Scientist: What are the two sequences?

Colleague: The target is the DNA repair protein RadC from Alcaligenaceae, possibly a single domain of it: MNRPAVVRDFCISLLSHEVVEKCLLLLVNTRHQLIHHEEASRGTLNQTAVYPREIAATALRHNAWGVILAHNHPSGLAQPSLADIQLTQQLRRGLALLDIRLVDHIIVAGATAISLAELGKL

The starting design is a 66-residue minibinder: QLDLSKFNPYQQEVLLALDELFGIHAIAMRNATSPAERAAIQRRFNRAQRRLERRFYRRFGLPEPQ

Co-folded model of the target and the binder:
Amino acid sequence: MNRPAVVRDFCISLLSHEVVEKCLLLLVNTRHQLIHHEEASRGTLNQTAVYPREIAATALRHNAWGVILAHNHPSGLAQPSLADIQLTQQLRRGLALLDIRLVDHIIVAGATAISLAELGKL
Amino acid sequence: QLDLSKFNPYQQEVLLALDELFGIHAIAMRNATSPAERAAIQRRFNRAQRRLERRFYRRFGLPEPQ
Repeated sequence: MNRPAVVRDFCISLLSHEVVEKCLLLLVNTRHQLIHHEEASRGTLNQTAVYPREIAATALRHNAWGVILAHNHPSGLAQPSLADIQLTQQLRRGLALLDIRLVDHIIVAGATAISLAELGKL
Repeated sequence: QLDLSKFNPYQQEVLLALDELFGIHAIAMRNATSPAERAAIQRRFNRAQRRLERRFYRRFGLPEPQ
């Protein structure tokens, strides 16, 4: 998981065929190796579907250095919404209090993926 | 279901504070009906998050965010 294309391809493999919004949590070590992944939510991505306390607790239990969020847009449009960007930035600052890095947020639409880190939206 | 016994006291305090901060924000955003209301809620969240960060920075020596 230490190369951007590998992360995008993994997220596409898990999310590209989903017909509802689904959010994944990927946990990585300092070498960006995947140490755990799980479904964080199913349904519309929003503040109530993503629980920073649970993300932080899961990351701490696995001794994760960082986390990657991923979700799909069933519409087929990968462009991040304002809500996606705001949630990402809010979560990054919250996790930093526990020395957990939000490494990226990946949005999957069909066979494409966009990285919020590459867009400078973290 | 959160088992706090697995976390040190600092981690416990941060986890509880984040739960409260984001919980209040999520309810407000769910009830919002206009872009102007959502912007105001976001500004309230930003202020509350900065206060939380300053509290932990001052108490535990963490760097203040920009």

Scientist: Where do they meet?

Colleague: On a mostly helical target surface. The binder's opening loop and first helix cover a nonpolar stretch including target Pro52, Ala56, Ala57, Leu60, Gly94, Leu97 and Leu98, with Arg53 alongside. Its second helix faces the target's polar Gln86, Gln90 and Arg93. All structures and binding outcomes here are computed predictions, not measurements.

Scientist: What does p.Phe22Tyr do in the binder's first helix?

Colleague: Predicted affinity falls, so the starting design remains the current lead. Both rings rest against target Pro52 and Gln90, and tyrosine adds a hydrogen bond to the Gln90 backbone. That bond may not repay the cost of taking a hydroxyl out of water.

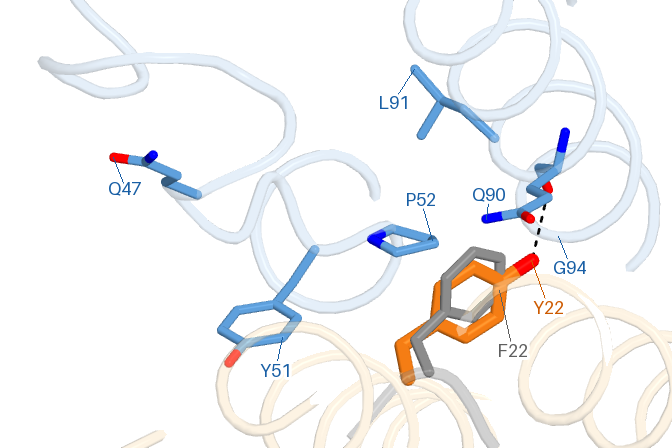
The p.Phe22Tyr change, with the old side chain gray, the new one orange, and target residues including Pro52 and Gln90 blue. These views use one predicted model apiece and draw its polar contacts as dashes; some don't hold up in repeat predictions, and the text doesn't count them.

Scientist: And p.Phe22Tyr together with p.Gln42Arg, in the second helix?

Colleague: That is a large predicted loss. Tyr22 behaves as before, while Arg42 hydrogen-bonds to target Gln86 but gives up glutamine's bond to Gln90. Since tyrosine alone costs less, arginine appears to add to the damage.

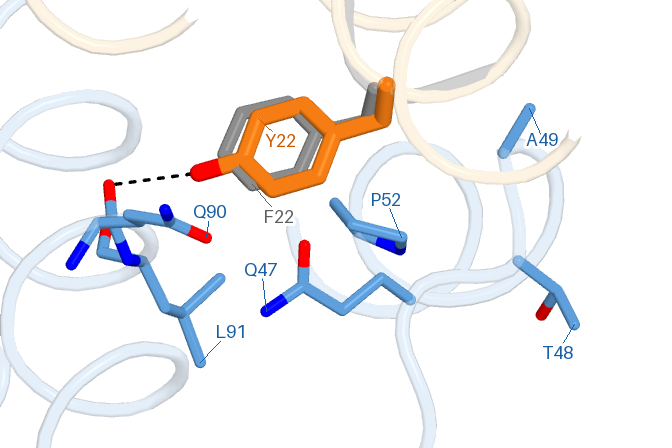
The p.Phe22Tyr change in the paired variant, near target Pro52, Gln90 and Leu91.

Scientist: What about p.Gln11Leu, in the first helix?

Colleague: It is predicted to bind worse. Glutamine spans target Leu60 and Leu98, whereas leucine keeps only Leu98, and neighbouring contacts shift. Reach may matter more here than a greasier side chain.

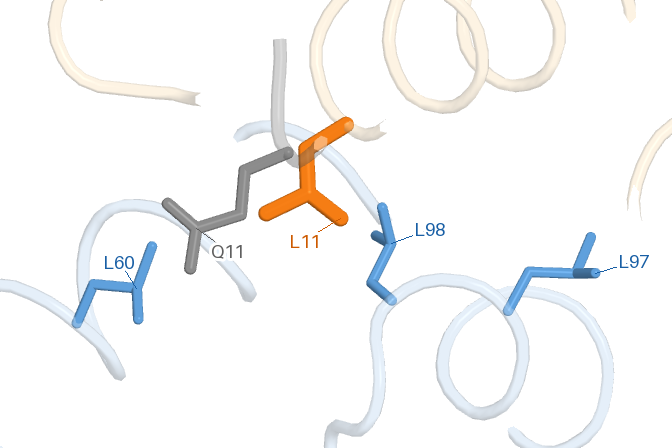
The p.Gln11Leu change beside target Leu60, Leu97 and Leu98.

Scientist: Further along that helix, how does p.Leu18Ser fare?

Colleague: The modelled interaction gets weaker. Leucine lies over target Gly94, where the lack of a side chain leaves room. Small, polar serine only grazes target Pro52 and Leu97, probably leaving that space unfilled.

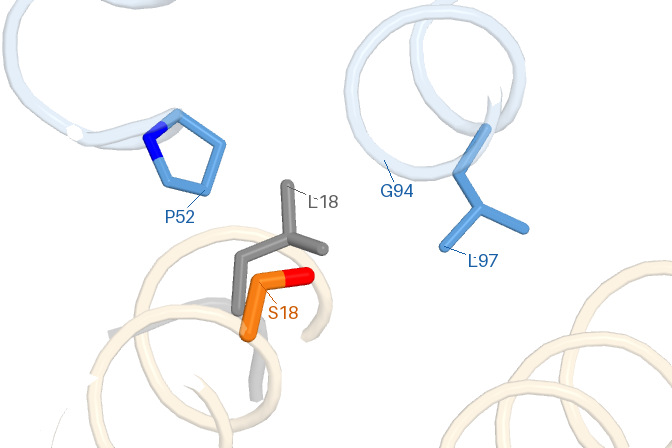
The p.Leu18Ser change with target Pro52, Gly94 and Leu97.

Scientist: And p.Leu15Val, one turn earlier?

Colleague: Predicted affinity is about the same, and the change is not kept. Leucine touches target Arg53 and Ala56; valine touches Arg53 and Leu98. Contacts gained and lost elsewhere may balance out.

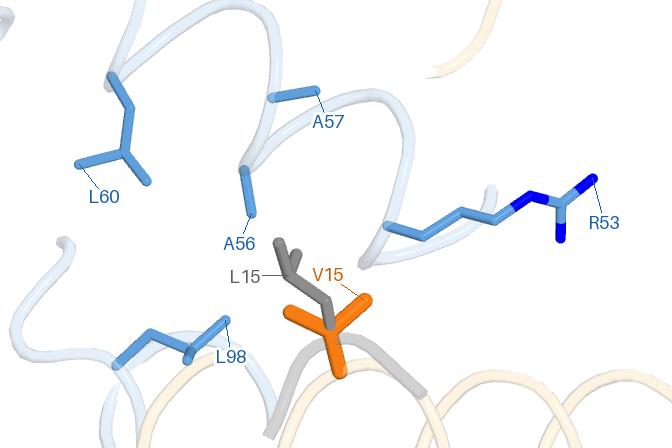
The p.Leu15Val change near target Arg53, Ala56 and Leu98.

Scientist: What happens with p.Phe56Leu in the second helix plus p.Gln66Tyr at the tail's end?

Colleague: The modelled interaction hardly shifts. Leu56 settles against target Leu97, which phenylalanine only brushes, and neither residue at binder position 66 holds a lasting contact. The starting design is still the current lead.

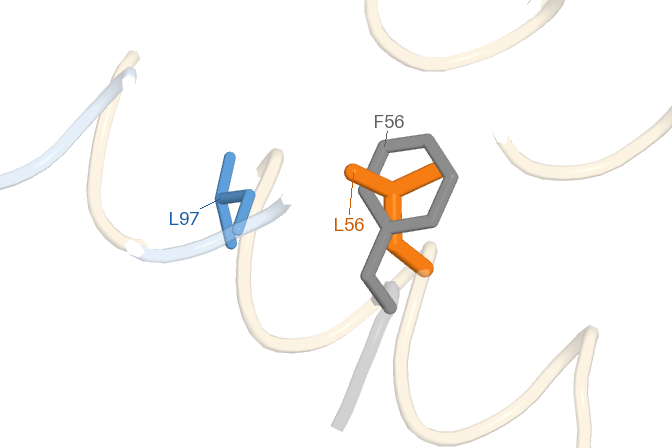
The p.Phe56Leu change next to target Leu97.

Scientist: How about p.Asp19Gly in the first helix with p.Tyr57Ile in the second?

Colleague: Predicted affinity rises, and this variant becomes the current lead. Aspartate's salt bridge to target Arg53 disappears, leaving glycine scarcely in contact, while binder position 57 has no stable target partner either way. The contacts don't explain the gain, and neither change can be credited alone.

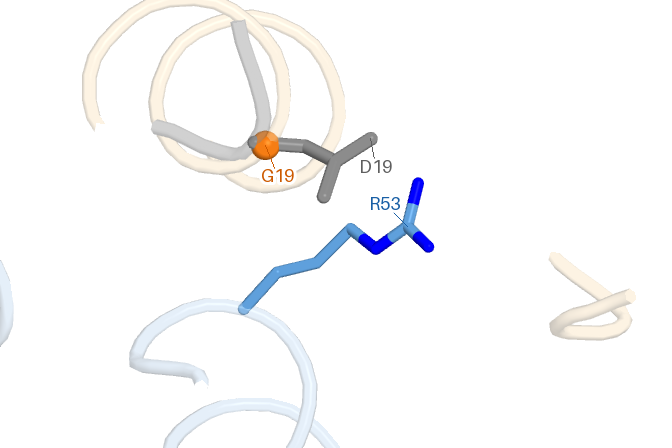
The p.Asp19Gly change beside target Arg53.

Scientist: On that background, what do p.Phe22Tyr and the second-helix change p.Glu53Arg do?

Colleague: Together they are expected to reduce affinity. Tyr22 again bonds to the target Gln90 backbone. Reversing the charge at binder position 53 trades a salt bridge with target Arg93 for contact with Leu97. That plausibly hurts, but tyrosine could account for the loss itself.

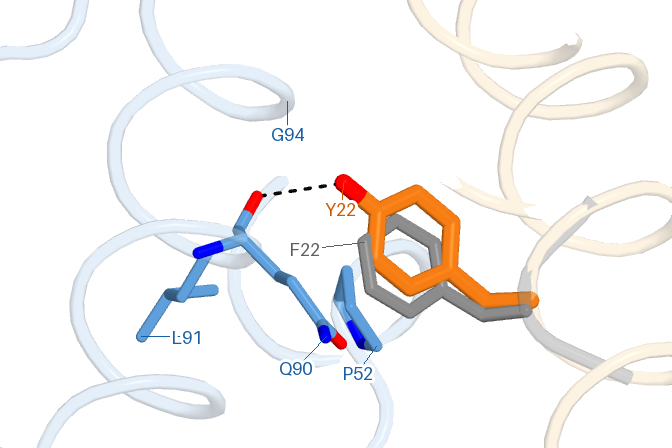
The p.Phe22Tyr change among target Pro52, Gln90, Leu91 and Gly94.

Scientist: What about p.Gln42Val with p.Gln49Ser, both in the second helix?

Colleague: The pair gives a predicted loss. Valine still touches target Gln86, but its side chain cannot hydrogen-bond to Gln90. Ser49 bonds to target Gln90, though no longer to its backbone. The longer glutamines may suit this polar patch better; their separate roles are unresolved.

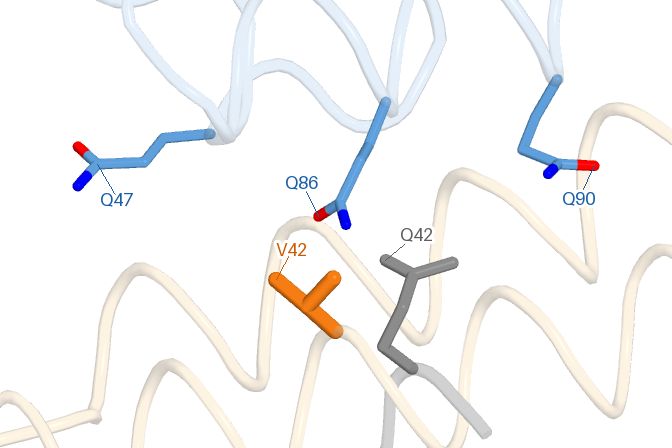
The p.Gln42Val change with target Gln47, Gln86 and Gln90.

Scientist: Back in the first helix, what does p.Leu15Phe do?

Colleague: Predicted affinity falls sharply. The ring keeps leucine's contacts with target Arg53, Ala56 and Ala57 and adds Leu60 and Leu98. However, binder Phe7 loses target Arg61, and binder Gln11 loses target Leu60. Since the smaller valine is tolerated, crowding is a likely cause.

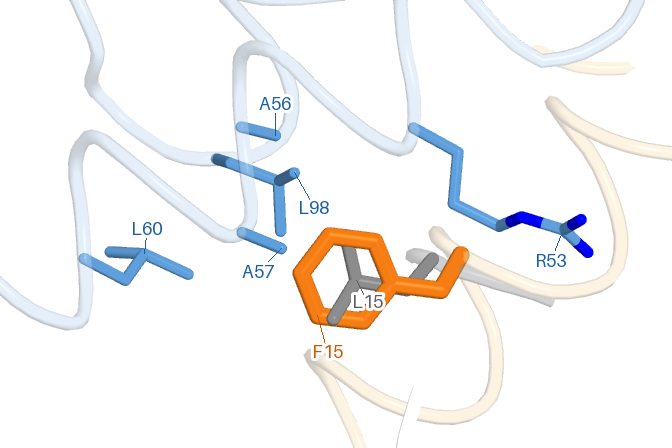
The p.Leu15Phe change among target Arg53, Ala56, Ala57, Leu60 and Leu98.

Scientist: And p.Leu2Phe, in the opening loop?

Colleague: It is predicted to bind about as well, and is not carried forward. Phenylalanine adds target Glu54 to leucine's contacts with Arg53 and Ala57, with no evident benefit.

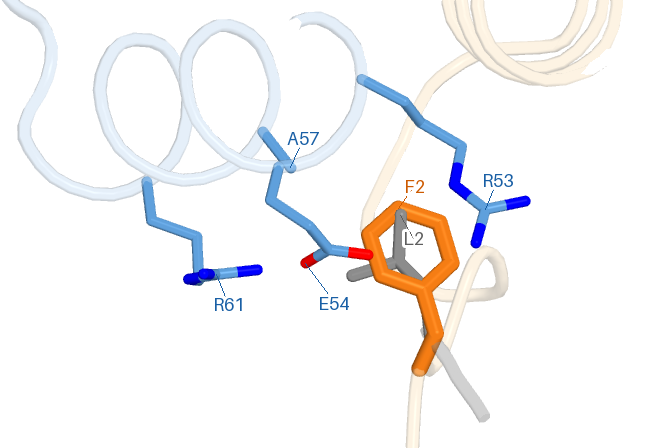
The p.Leu2Phe change near target Arg53, Glu54 and Ala57.

Scientist: What if p.Leu2Phe comes with p.Gly19Met?

Colleague: Then the modelled interaction gets weaker. Phe2 makes the same contacts as when changed alone, which points to methionine, now lying against target Arg53. Perhaps that arginine is better left with room around it.

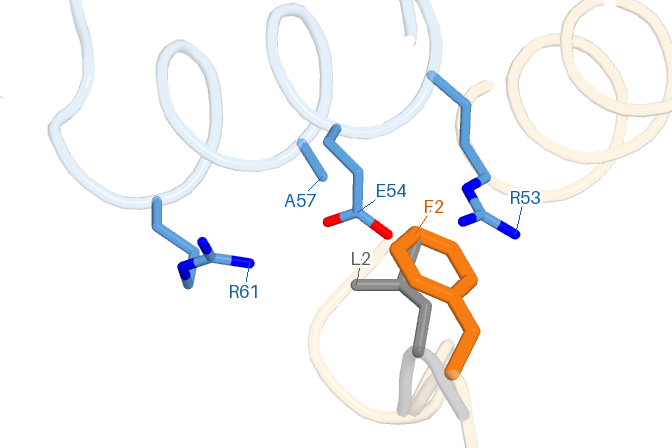
The p.Leu2Phe change in the paired variant, with target Arg53, Glu54, Ala57 and Arg61.

Scientist: How does p.Pro65Ile fare, in the tail?

Colleague: It is expected to enhance affinity, and joins the current lead. Proline has no lasting target contact, but isoleucine nestles against target Arg93, Ala96 and Leu97. Binder Gln66 gains a backbone hydrogen bond to target Arg92, binder Arg50 meets target Arg93, and binder Gln42 bonds to target Gln86. A branched nonpolar side chain seems to anchor the tail, perhaps helped by removing proline's backbone constraint.

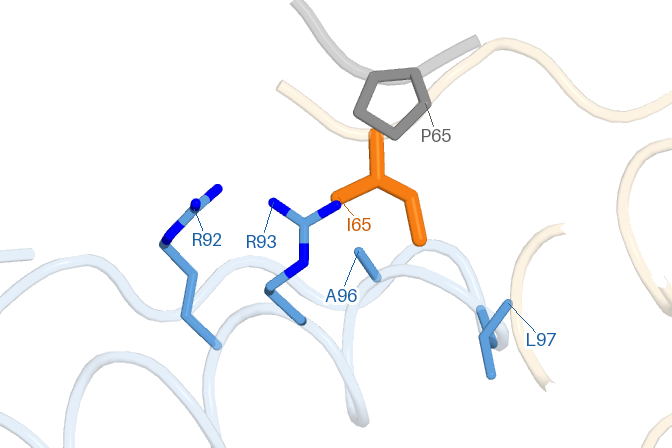
The p.Pro65Ile change with target Arg92, Arg93, Ala96 and Leu97.

Scientist: With that tail in place, what does p.Phe22Tyr do alone?

Colleague: It is predicted to bind worse. The ring keeps target Pro52 and Gln90 and adds the same backbone bond, while binder Gln42 loses its bond to target Gln86. Losses on two backgrounds suggest the hydroxyl is unwelcome.

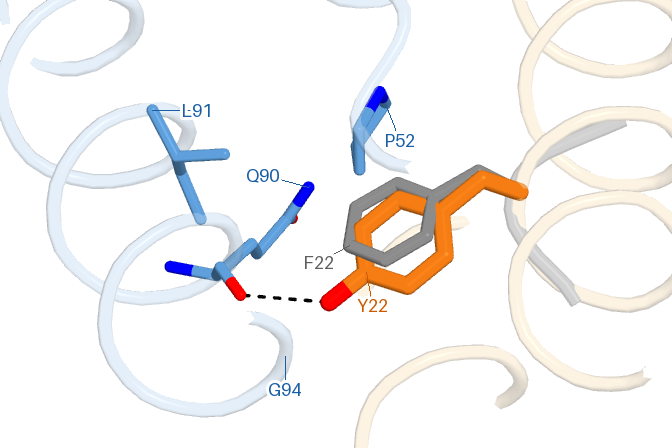
The p.Phe22Tyr change beside target Pro52, Gln90, Leu91 and Gly94.

Scientist: What about p.Glu64Pro and p.Ile65Pro in the tail?

Colleague: Predicted affinity falls. Binder position 64 engages the target in neither form. Pro65 lets go of target Ala96 and Leu97 and only skims Arg93, which binder Arg50 also loses. This fits isoleucine acting as an anchor, though Pro64 may contribute to the loss.

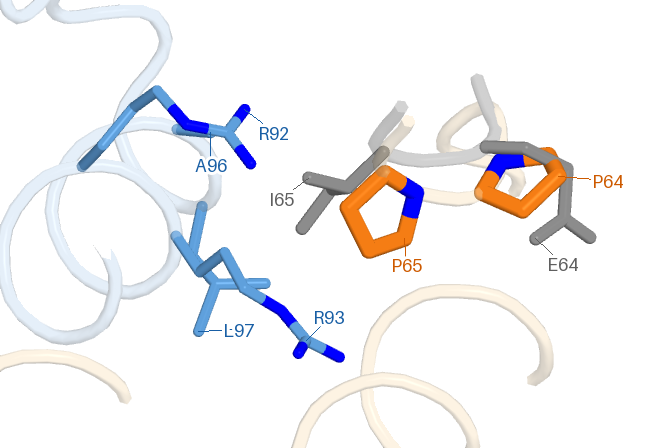
The p.Ile65Pro and p.Glu64Pro changes with target Arg92, Arg93, Ala96 and Leu97.

Scientist: And p.Phe22Arg?

Colleague: The modelled interaction gets much weaker. Phenylalanine's contacts with target Pro52 and Gln90 vanish, arginine finds no stable partner, and the binder sits in a different pose. A charged group probably cannot replace the nonpolar ring here.

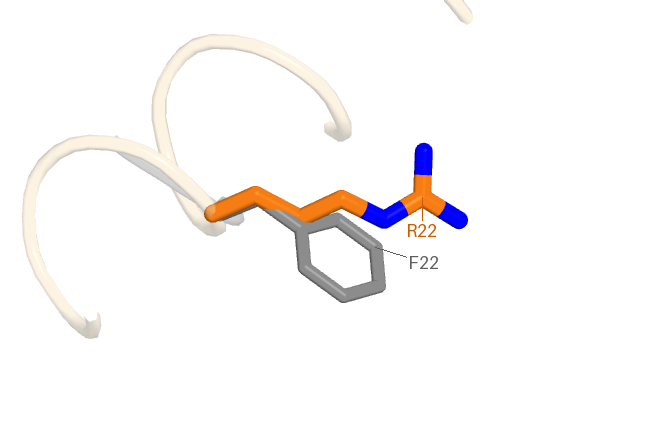
The p.Phe22Arg change, with the old binder laid onto the new pose and no target residue close enough to draw.

Scientist: What does p.Phe7Tyr do in the opening loop?

Colleague: Predicted affinity holds about level, so Phe7 stays. Both rings lie against target Ala57, Leu60 and Arg61. Tyrosine adds hydrogen bonds to Arg61 and the Ala57 backbone, which may merely replace bonds to water.

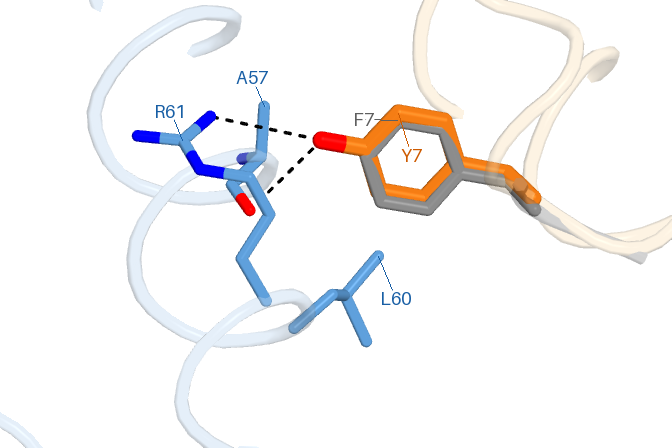
The p.Phe7Tyr change beside target Ala57, Leu60 and Arg61.

Scientist: How about p.Phe22Ala?

Colleague: That is a predicted loss. Alanine keeps target Pro52 but no longer reaches Gln90, and binder Gln42 loses its bonds to target Gln86 and Gln90. The ring's bulk may both fill this spot and support the nearby polar contacts.

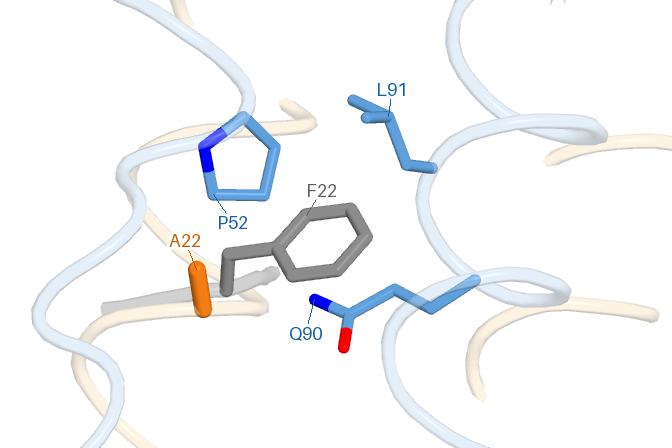
The p.Phe22Ala change with target Pro52, Gln90 and Leu91.

Scientist: And p.Leu18Trp in the first helix with p.Gln66Met in the tail?

Colleague: They are expected to reduce affinity. Tryptophan extends beyond target Gly94 to Pro52, Leu91 and Leu95, but binder Leu15 loses target Ala57, and binder Gln42 loses its bond to target Gln86. Met66 keeps the backbone bond to target Arg92 while dropping one to Arg93. Tryptophan may be too bulky, though the two changes cannot be separated.

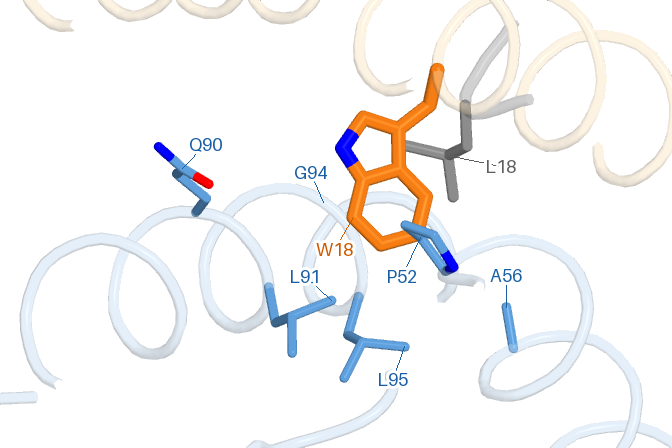
The p.Leu18Trp change near target Pro52, Leu91, Gly94 and Leu95.

Scientist: Which design comes out best overall?

Colleague: The one carrying p.Asp19Gly, p.Tyr57Ile and p.Pro65Ile. It is predicted to bind far better than the start, with a confidently modelled interface. Its sequence is: QLDLSKFNPYQQEVLLALGELFGIHAIAMRNATSPAERAAIQRRFNRAQRRLERRFIRRFGLPEIQ

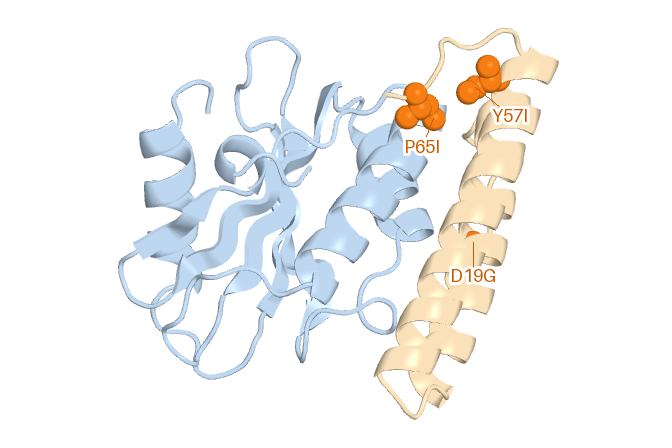
The whole final complex, with the target pale blue, the binder pale orange and side chains that differ from the start as orange spheres.

Scientist: So what does this target want from a binder?

Colleague: The predictions favor nonpolar side chains of fitting size along the binder's first helix: Phe22 against target Pro52 and Gln90, Leu18 over target Gly94, and leucine or valine at position 15. They also favor Ile65 in the tail, against target Arg93, Ala96 and Leu97. Binder position 7 accepts phenylalanine or tyrosine, position 11 prefers glutamine to leucine, and position 19 prefers glycine to methionine.

On the polar side, they favor keeping binder Gln42 and Gln49 bonded to target Gln90, and binder Glu53 paired with target Arg93, although that evidence comes from combined changes. They argue against tyrosine, arginine or alanine at binder position 22, phenylalanine at 15, serine and possibly tryptophan at 18, and proline at 65. Extra contacts or hydrogen bonds do not by themselves raise predicted affinity, particularly when neighbouring contacts are lost in exchange.